Nanobody variants against a Pseudomonas DUF5329 protein

The target is a DUF5329 domain-containing protein from Pseudomonas: MRMWMMATGICLVAIVSNAQAQTPPQATQEIKGLLDFVEHSECRFVRNGGEFPGPQARAHLEKKLNYLEDKNKVNSAEDFIDLAATQSSMSGRDYEVRCPEGAQPAGAWLKRELQRQRQLH

The starting nanobody, numbered sequentially rather than by an antibody scheme: DVQLVESGGGLVQPGGSLRLSCAASGFEFDDFEMGWFRQAPGKEREFIGAIDWDGTSTFYAVSEWGRFTISRDNSKNTLYLQMNSLRPEDTAVYYCAAAGPDYDARNPENAYWGQGTLVTVSS

Computed backbone of the complex, before any changes:
Amino acid sequence: MRMWMMATGICLVAIVSNAQAQTPPQATQEIKGLLDFVEHSECRFVRNGGEFPGPQARAHLEKKLNYLEDKNKVNSAEDFIDLAATQSSMSGRDYEVRCPEGAQPAGAWLKRELQRQRQLH
Amino acid sequence: DVQLVESGGGLVQPGGSLRLSCAASGFEFDDFEMGWFRQAPGKEREFIGAIDWDGTSTFYAVSEWGRFTISRDNSKNTLYLQMNSLRPEDTAVYYCAAAGPDYDARNPENAYWGQGTLVTVSS
């Protein structure tokens, strides 16, 4: 009657407590919509004093995006805009777009387009 | 290991020219924006300018009025600073820096840095 052998197995919970968030599927879809918009834009893209057409601007932004995604830094389309599309990494100068209707900060321009694309569903 | 090694510093007379080089290794050079900084004795580090990873655009933070030119040769993993019409006020340690696409410009110690090369402009 009564033998208690409690094996004290302390289960060390290996806390992988932050599943590394891959870019969420909705963010991936929205970012693709923004990159397509940039590529086909009639605006000139200005970074560090150089002007570039849409396809070159897309290539630049995709390079920054891929680097950020490899480091799991992108959780939304807004993260992409803020981290990749708003300013130069080294100089800190804002990217601009120069459109037929005028010049504006690239970050604000893309945030406006993101809201427009979200409203189309 | 990431390494940035500056060279080409030395003593030069006022009005003279120097070309600094920064040899890069340990990372994919054409993924990185590159920059030049300098620090004069007793002063804070000063940003000179930056160049995009493909060399297609440059920015100069200081109004040096075209005396300095930044260029890069991605086939040689090398960044350059051409300095003309040098003045005693240009005496400083010159540093190159590399920033990947995830670099936050608000926190410059997250960039890779060289050890510096001394430029002395004196008669």

Every structure and outcome here comes from computation, and none from an experiment.

Binder M34, in CDR1, only grazes target M90. With M34Y, does the binder become less sticky? No, it is predicted to be about equally sticky, so the parent sequence stands. Tyrosine also just brushes that methionine, suggesting a marginal role in binding.

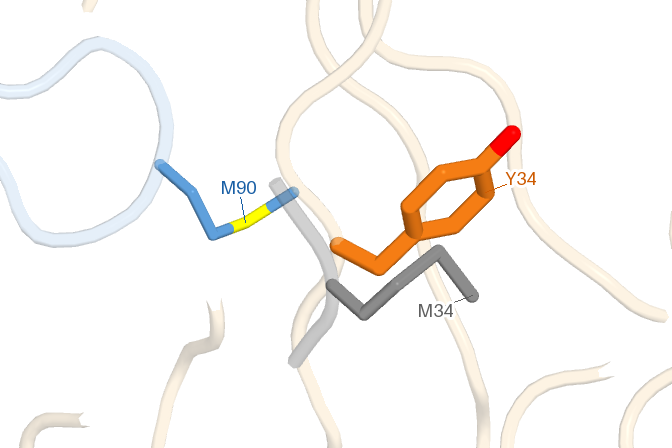
M34Y beside target M90, with the old side chain gray, the new one orange and the target blue. The close-ups each come from a single predicted structure, whose polar contacts are dashed; the description keeps to bonds found in a majority of the models.

Binder S57, in CDR2, hydrogen-bonds to the backbone of target R47, while D102, in CDR3, rests against target Y67 and forms a salt bridge with K73. Would S57T with D102M make the binder better? Probably not; it looks worse and is dropped. The model cannot place this variant confidently, leaving the cause open.

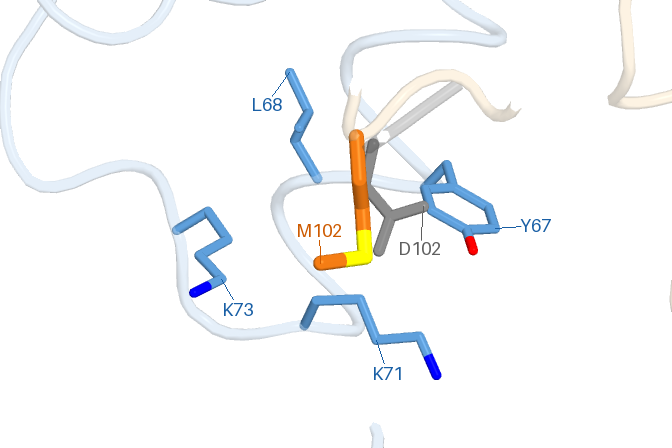
D102M near target Y67, L68, K71 and K73.

Binder D52 pairs with the charge of target R47, whose backbone binder S57 holds. Does D52N with S57L help or harm binding? It harms predicted binding and is set aside. No reliable pose emerges, though losing both a charge and a hydroxyl plausibly loosens the hold on that arginine.

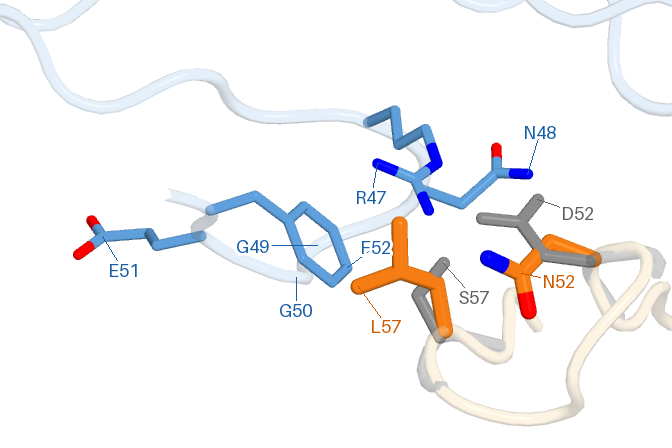
D52N and S57L laid onto the earlier pose, beside target R47 through F52.

Binder F59, in CDR2, lies against target loop residues N48 and R93. What does F59N do to the bound state? Its computed stability is essentially unaltered, and F59 stays. Asparagine keeps both contacts and hydrogen-bonds to target S91 and R93, perhaps making up for the lost aromatic surface.

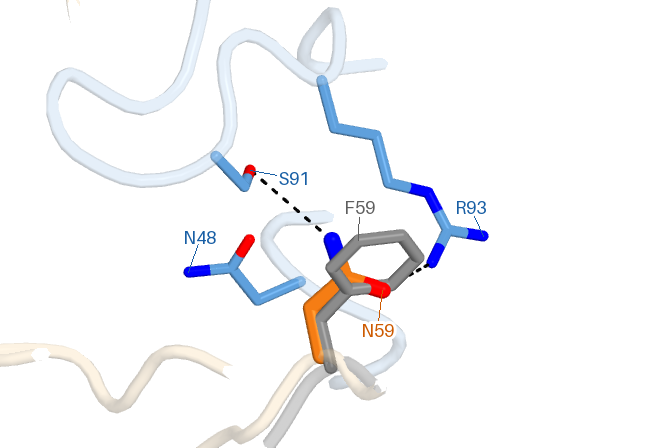
F59N with target N48, S91 and R93.

Binder T56 skims target R47 and F52, and binder A99 sits against target S89 and M90. In what direction, if any, would T56E with A99V move binding? Upward, the prediction says, and both enter the parent sequence. E56 finds no steady partner here, V99 keeps alanine's contacts, and binder D31 and D102 gain polar contacts. Valine may fill the space against the target loop better, but neither replacement is tested alone.

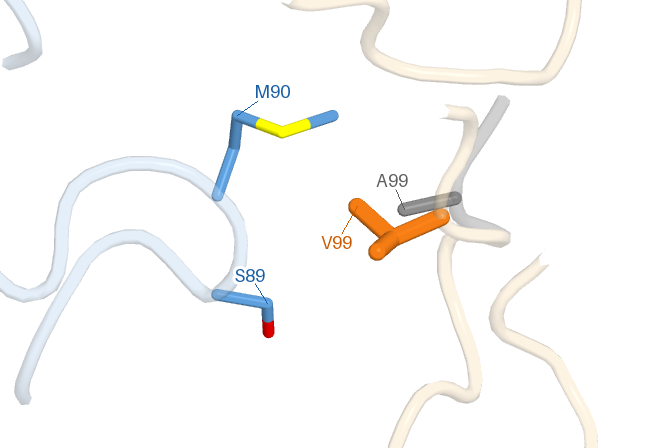
A99V with target S89 and M90.

Binder D102 now touches target Y67, L68 and K71, with a salt bridge to K71 and a backbone hydrogen bond to K73. How should D102G rank against the parent sequence? Above it in predicted binding, so it is kept. Glycine makes a backbone-to-backbone hydrogen bond with target L83, and binder F32 settles against target Y67, though some other contacts go. Glycine's flexibility may let CDR3 seat itself better.

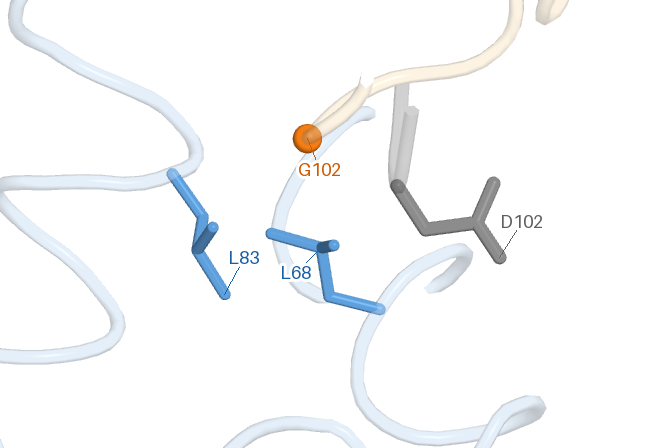
D102G near target L68 and L83, with the earlier binder laid onto the variant's pose.

Binder D30, in CDR1, now scarcely reaches K63 on a target helix. Does D30W make the binder less sticky? Yes, less sticky in the model, so D30 remains. Tryptophan makes equally little contact, and binder D52 loses a hydrogen bond to target N48. A large ring with nowhere to bury itself may suit this polar edge poorly.

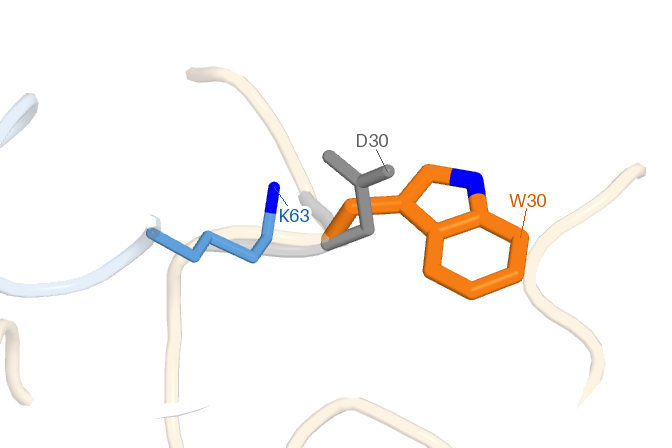
D30W beside target K63.

Binder E33 hydrogen-bonds to target N48, S88 and the backbone of S89 and M90. Binder A105 pairs backbones with target S89 and touches M90. Would E33A with A105L improve the binder? Probably not; it looks far worse and is discarded. The predicted pose is uncertain, but alanine cannot make glutamate's side-chain bonds, and leucine may crowd the loop.

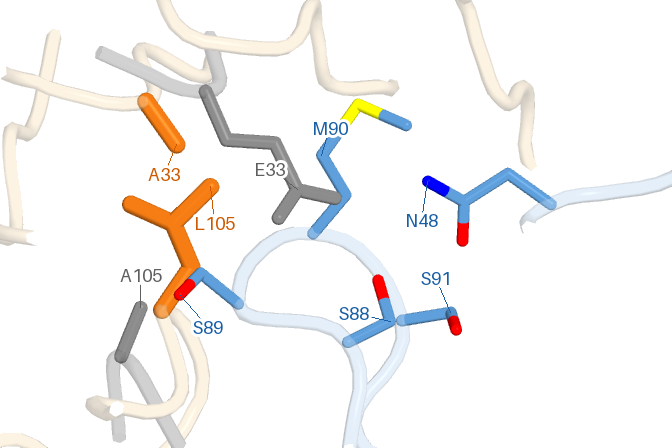
E33A and A105L with target N48 and S88 through S91.

Binder D31 and D54 form salt bridges with target K63 and R47, respectively. Does D31N with D54L help or harm? It harms modelled binding, and neither is kept. N31 still hydrogen-bonds to the lysine and touches target Y67, while L54 has no lasting contact. The likely cost is weaker charge pairing with a basic surface.

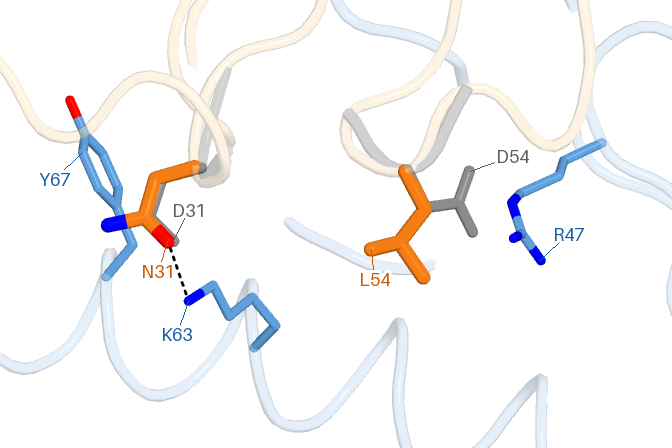
D31N and D54L with target R47, K63 and Y67.

Binder T58 brushes target N48, and binder R106 leans on target G92. How would you characterise the impact of T58H with R106L? The bound state is predicted to be strongly destabilised, so the parent sequence stands. H58 only grazes the target, L106 loses steady contact, and binder D31 loses its bridge to target K63. Such distant damage suggests a shift across the interface.

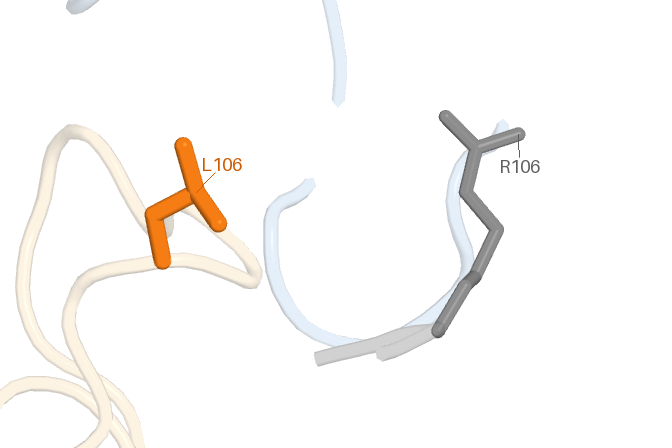
R106L, with the earlier binder laid onto the variant's pose and no target residue near enough to draw.

Return to binder E33 and A105, which both hold the target loop at S89 and M90. Which way, if any, would E33H with A105S move binding? Sharply downward in the prediction, and the pair is rejected. There is no trustworthy pose to inspect. As with alanine, losing glutamate's hydrogen bonds is a plausible cause, although position 105 changes both times.

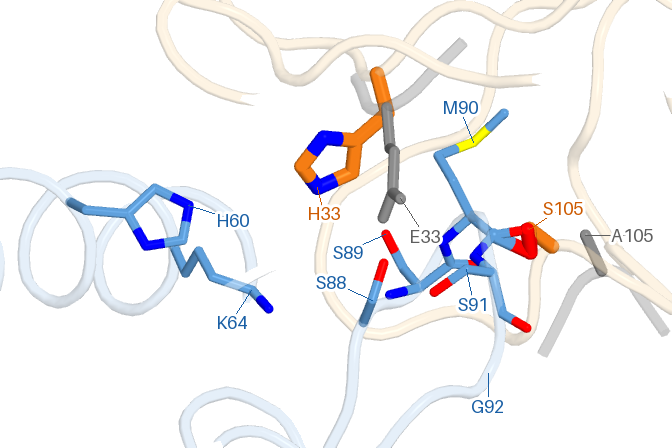
E33H and A105S with target H60, K64 and S88 through G92.

Binder P101 rests on target helix residues K64, Y67 and L68, while binder D104 hardly meets target S89. Where should P101L with D104S rank? Far above the parent sequence in predicted binding, and both are carried forward. L101 lies along target K63, K64 and Y67, S104 stays peripheral, and binder E33 gains a salt bridge to target K64. Leucine may fit the lysines' hydrocarbon stems and free the backbone, though serine could contribute too.

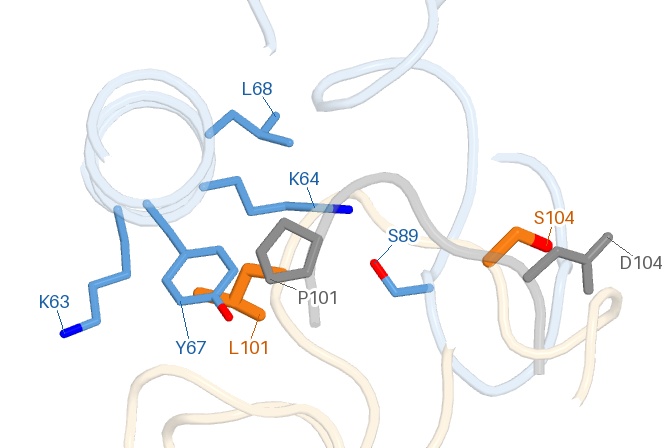
P101L and D104S with target K63, K64, Y67, L68 and S89.

Binder F32 touches target Y67, as does binder L101. With F32Y and L101P, does the binder become less sticky? Yes, far less by prediction, so neither is adopted. Y32 adds a hydrogen bond to that tyrosine and proline resumes its former contacts, but binder Y103 comes away from target Y67 and K73. This again suggests that leucine suits position 101, without isolating it.

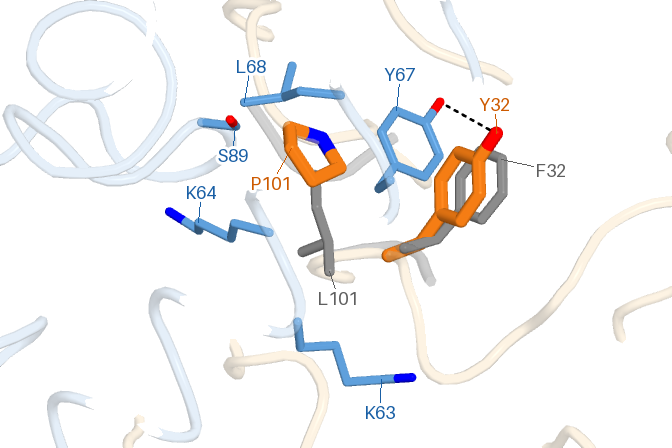
F32Y and L101P with target K63, K64, Y67, L68 and S89.

In the current parent sequence, binder D30 forms a salt bridge with target K63. Would D30S make the binder better? Probably not; it looks unchanged, and D30 stays. Serine hydrogen-bonds to the same lysine, which may suffice with binder D31 supplying a charge next door.

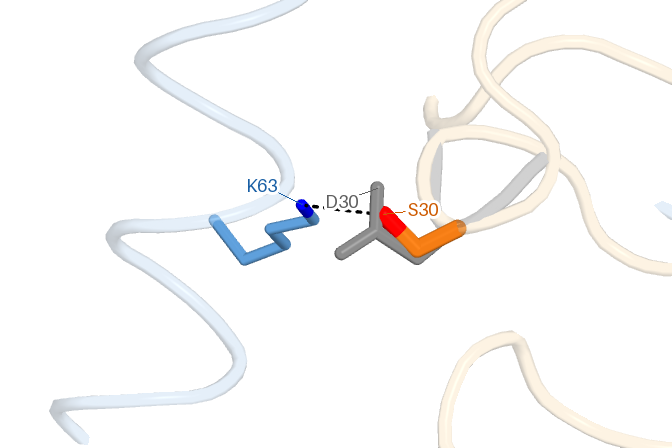
D30S beside target K63.

Binder G100 lightly touches target Y67 and S89. Binder Y103 lies against target Y67, L68 and K73, and its backbone bonds to target S89. Does G100V with Y103F help or harm? It greatly harms predicted binding and is dropped. No dependable pose results; valine may crowd a tight turn, or the tyrosine hydroxyl may matter.

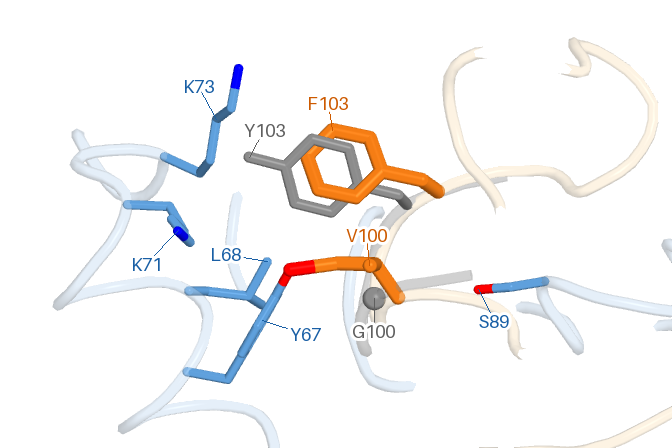
G100V and Y103F with target Y67, L68, K71, K73 and S89.

Binder D52 makes a salt bridge to target R47 and a hydrogen bond to N48. What does D52N alone do to the bound state? It is strongly destabilised in the model, so aspartate stays. Asparagine merely skims target R47, N48 and H60, and binder E33 loses its bridge to target K64. Since the size hardly changes, the negative charge is probably what counts.

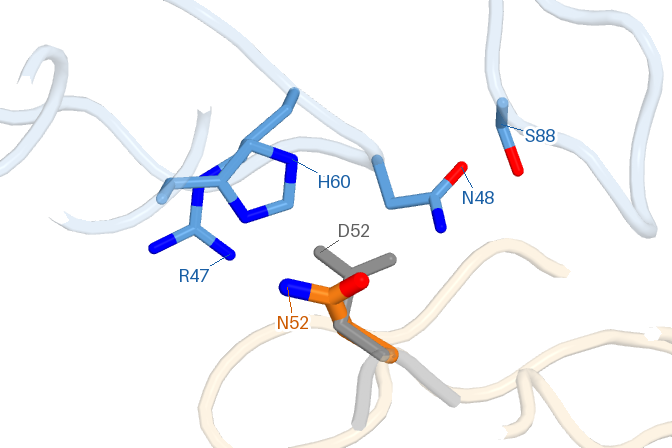
D52N with target R47, N48, H60 and S88.

The best design carries T56E, A99V, P101L, D102G and D104S, has a confidently modelled interface, and is predicted to bind far better than the start: DVQLVESGGGLVQPGGSLRLSCAASGFEFDDFEMGWFRQAPGKEREFIGAIDWDGESTFYAVSEWGRFTISRDNSKNTLYLQMNSLRPEDTAVYYCAAVGLGYSARNPENAYWGQGTLVTVSS

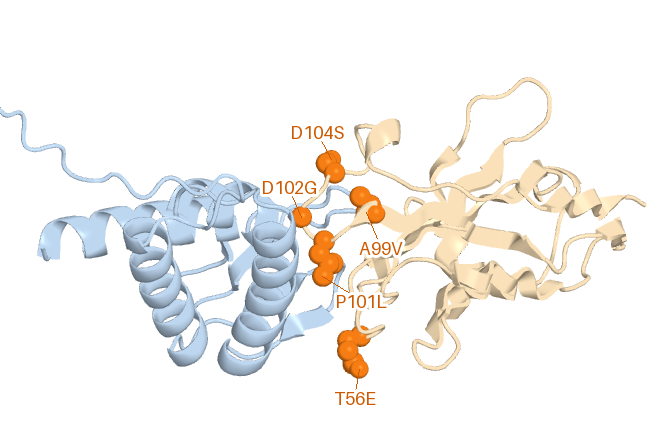
The final complex, target pale blue and binder pale orange, with side chains that differ from the start as orange spheres.

What, then, does this target want? The predictions favor acidic binder side chains facing its basic ones: most clearly D52 at target R47, and, judging from paired replacements, D31 at target K63 or D54 at target R47. They also favor binder E33, which ties target K64 to the loop from S88 to M90. Nonpolar binder residues F37, A50, V99 and A105 surround target M90.

In CDR3, the predictions favor glycine at 102 and, less separably, glycine at 100, with leucine at 101 and tyrosine at 103 against the target helix. They disfavor neutralising binder D52, replacing E33 and A105 together, or swapping T58 and R106 for histidine and leucine. Binder position 30 tolerates a small polar residue, but tryptophan there is best avoided, as is, probably, proline at 101.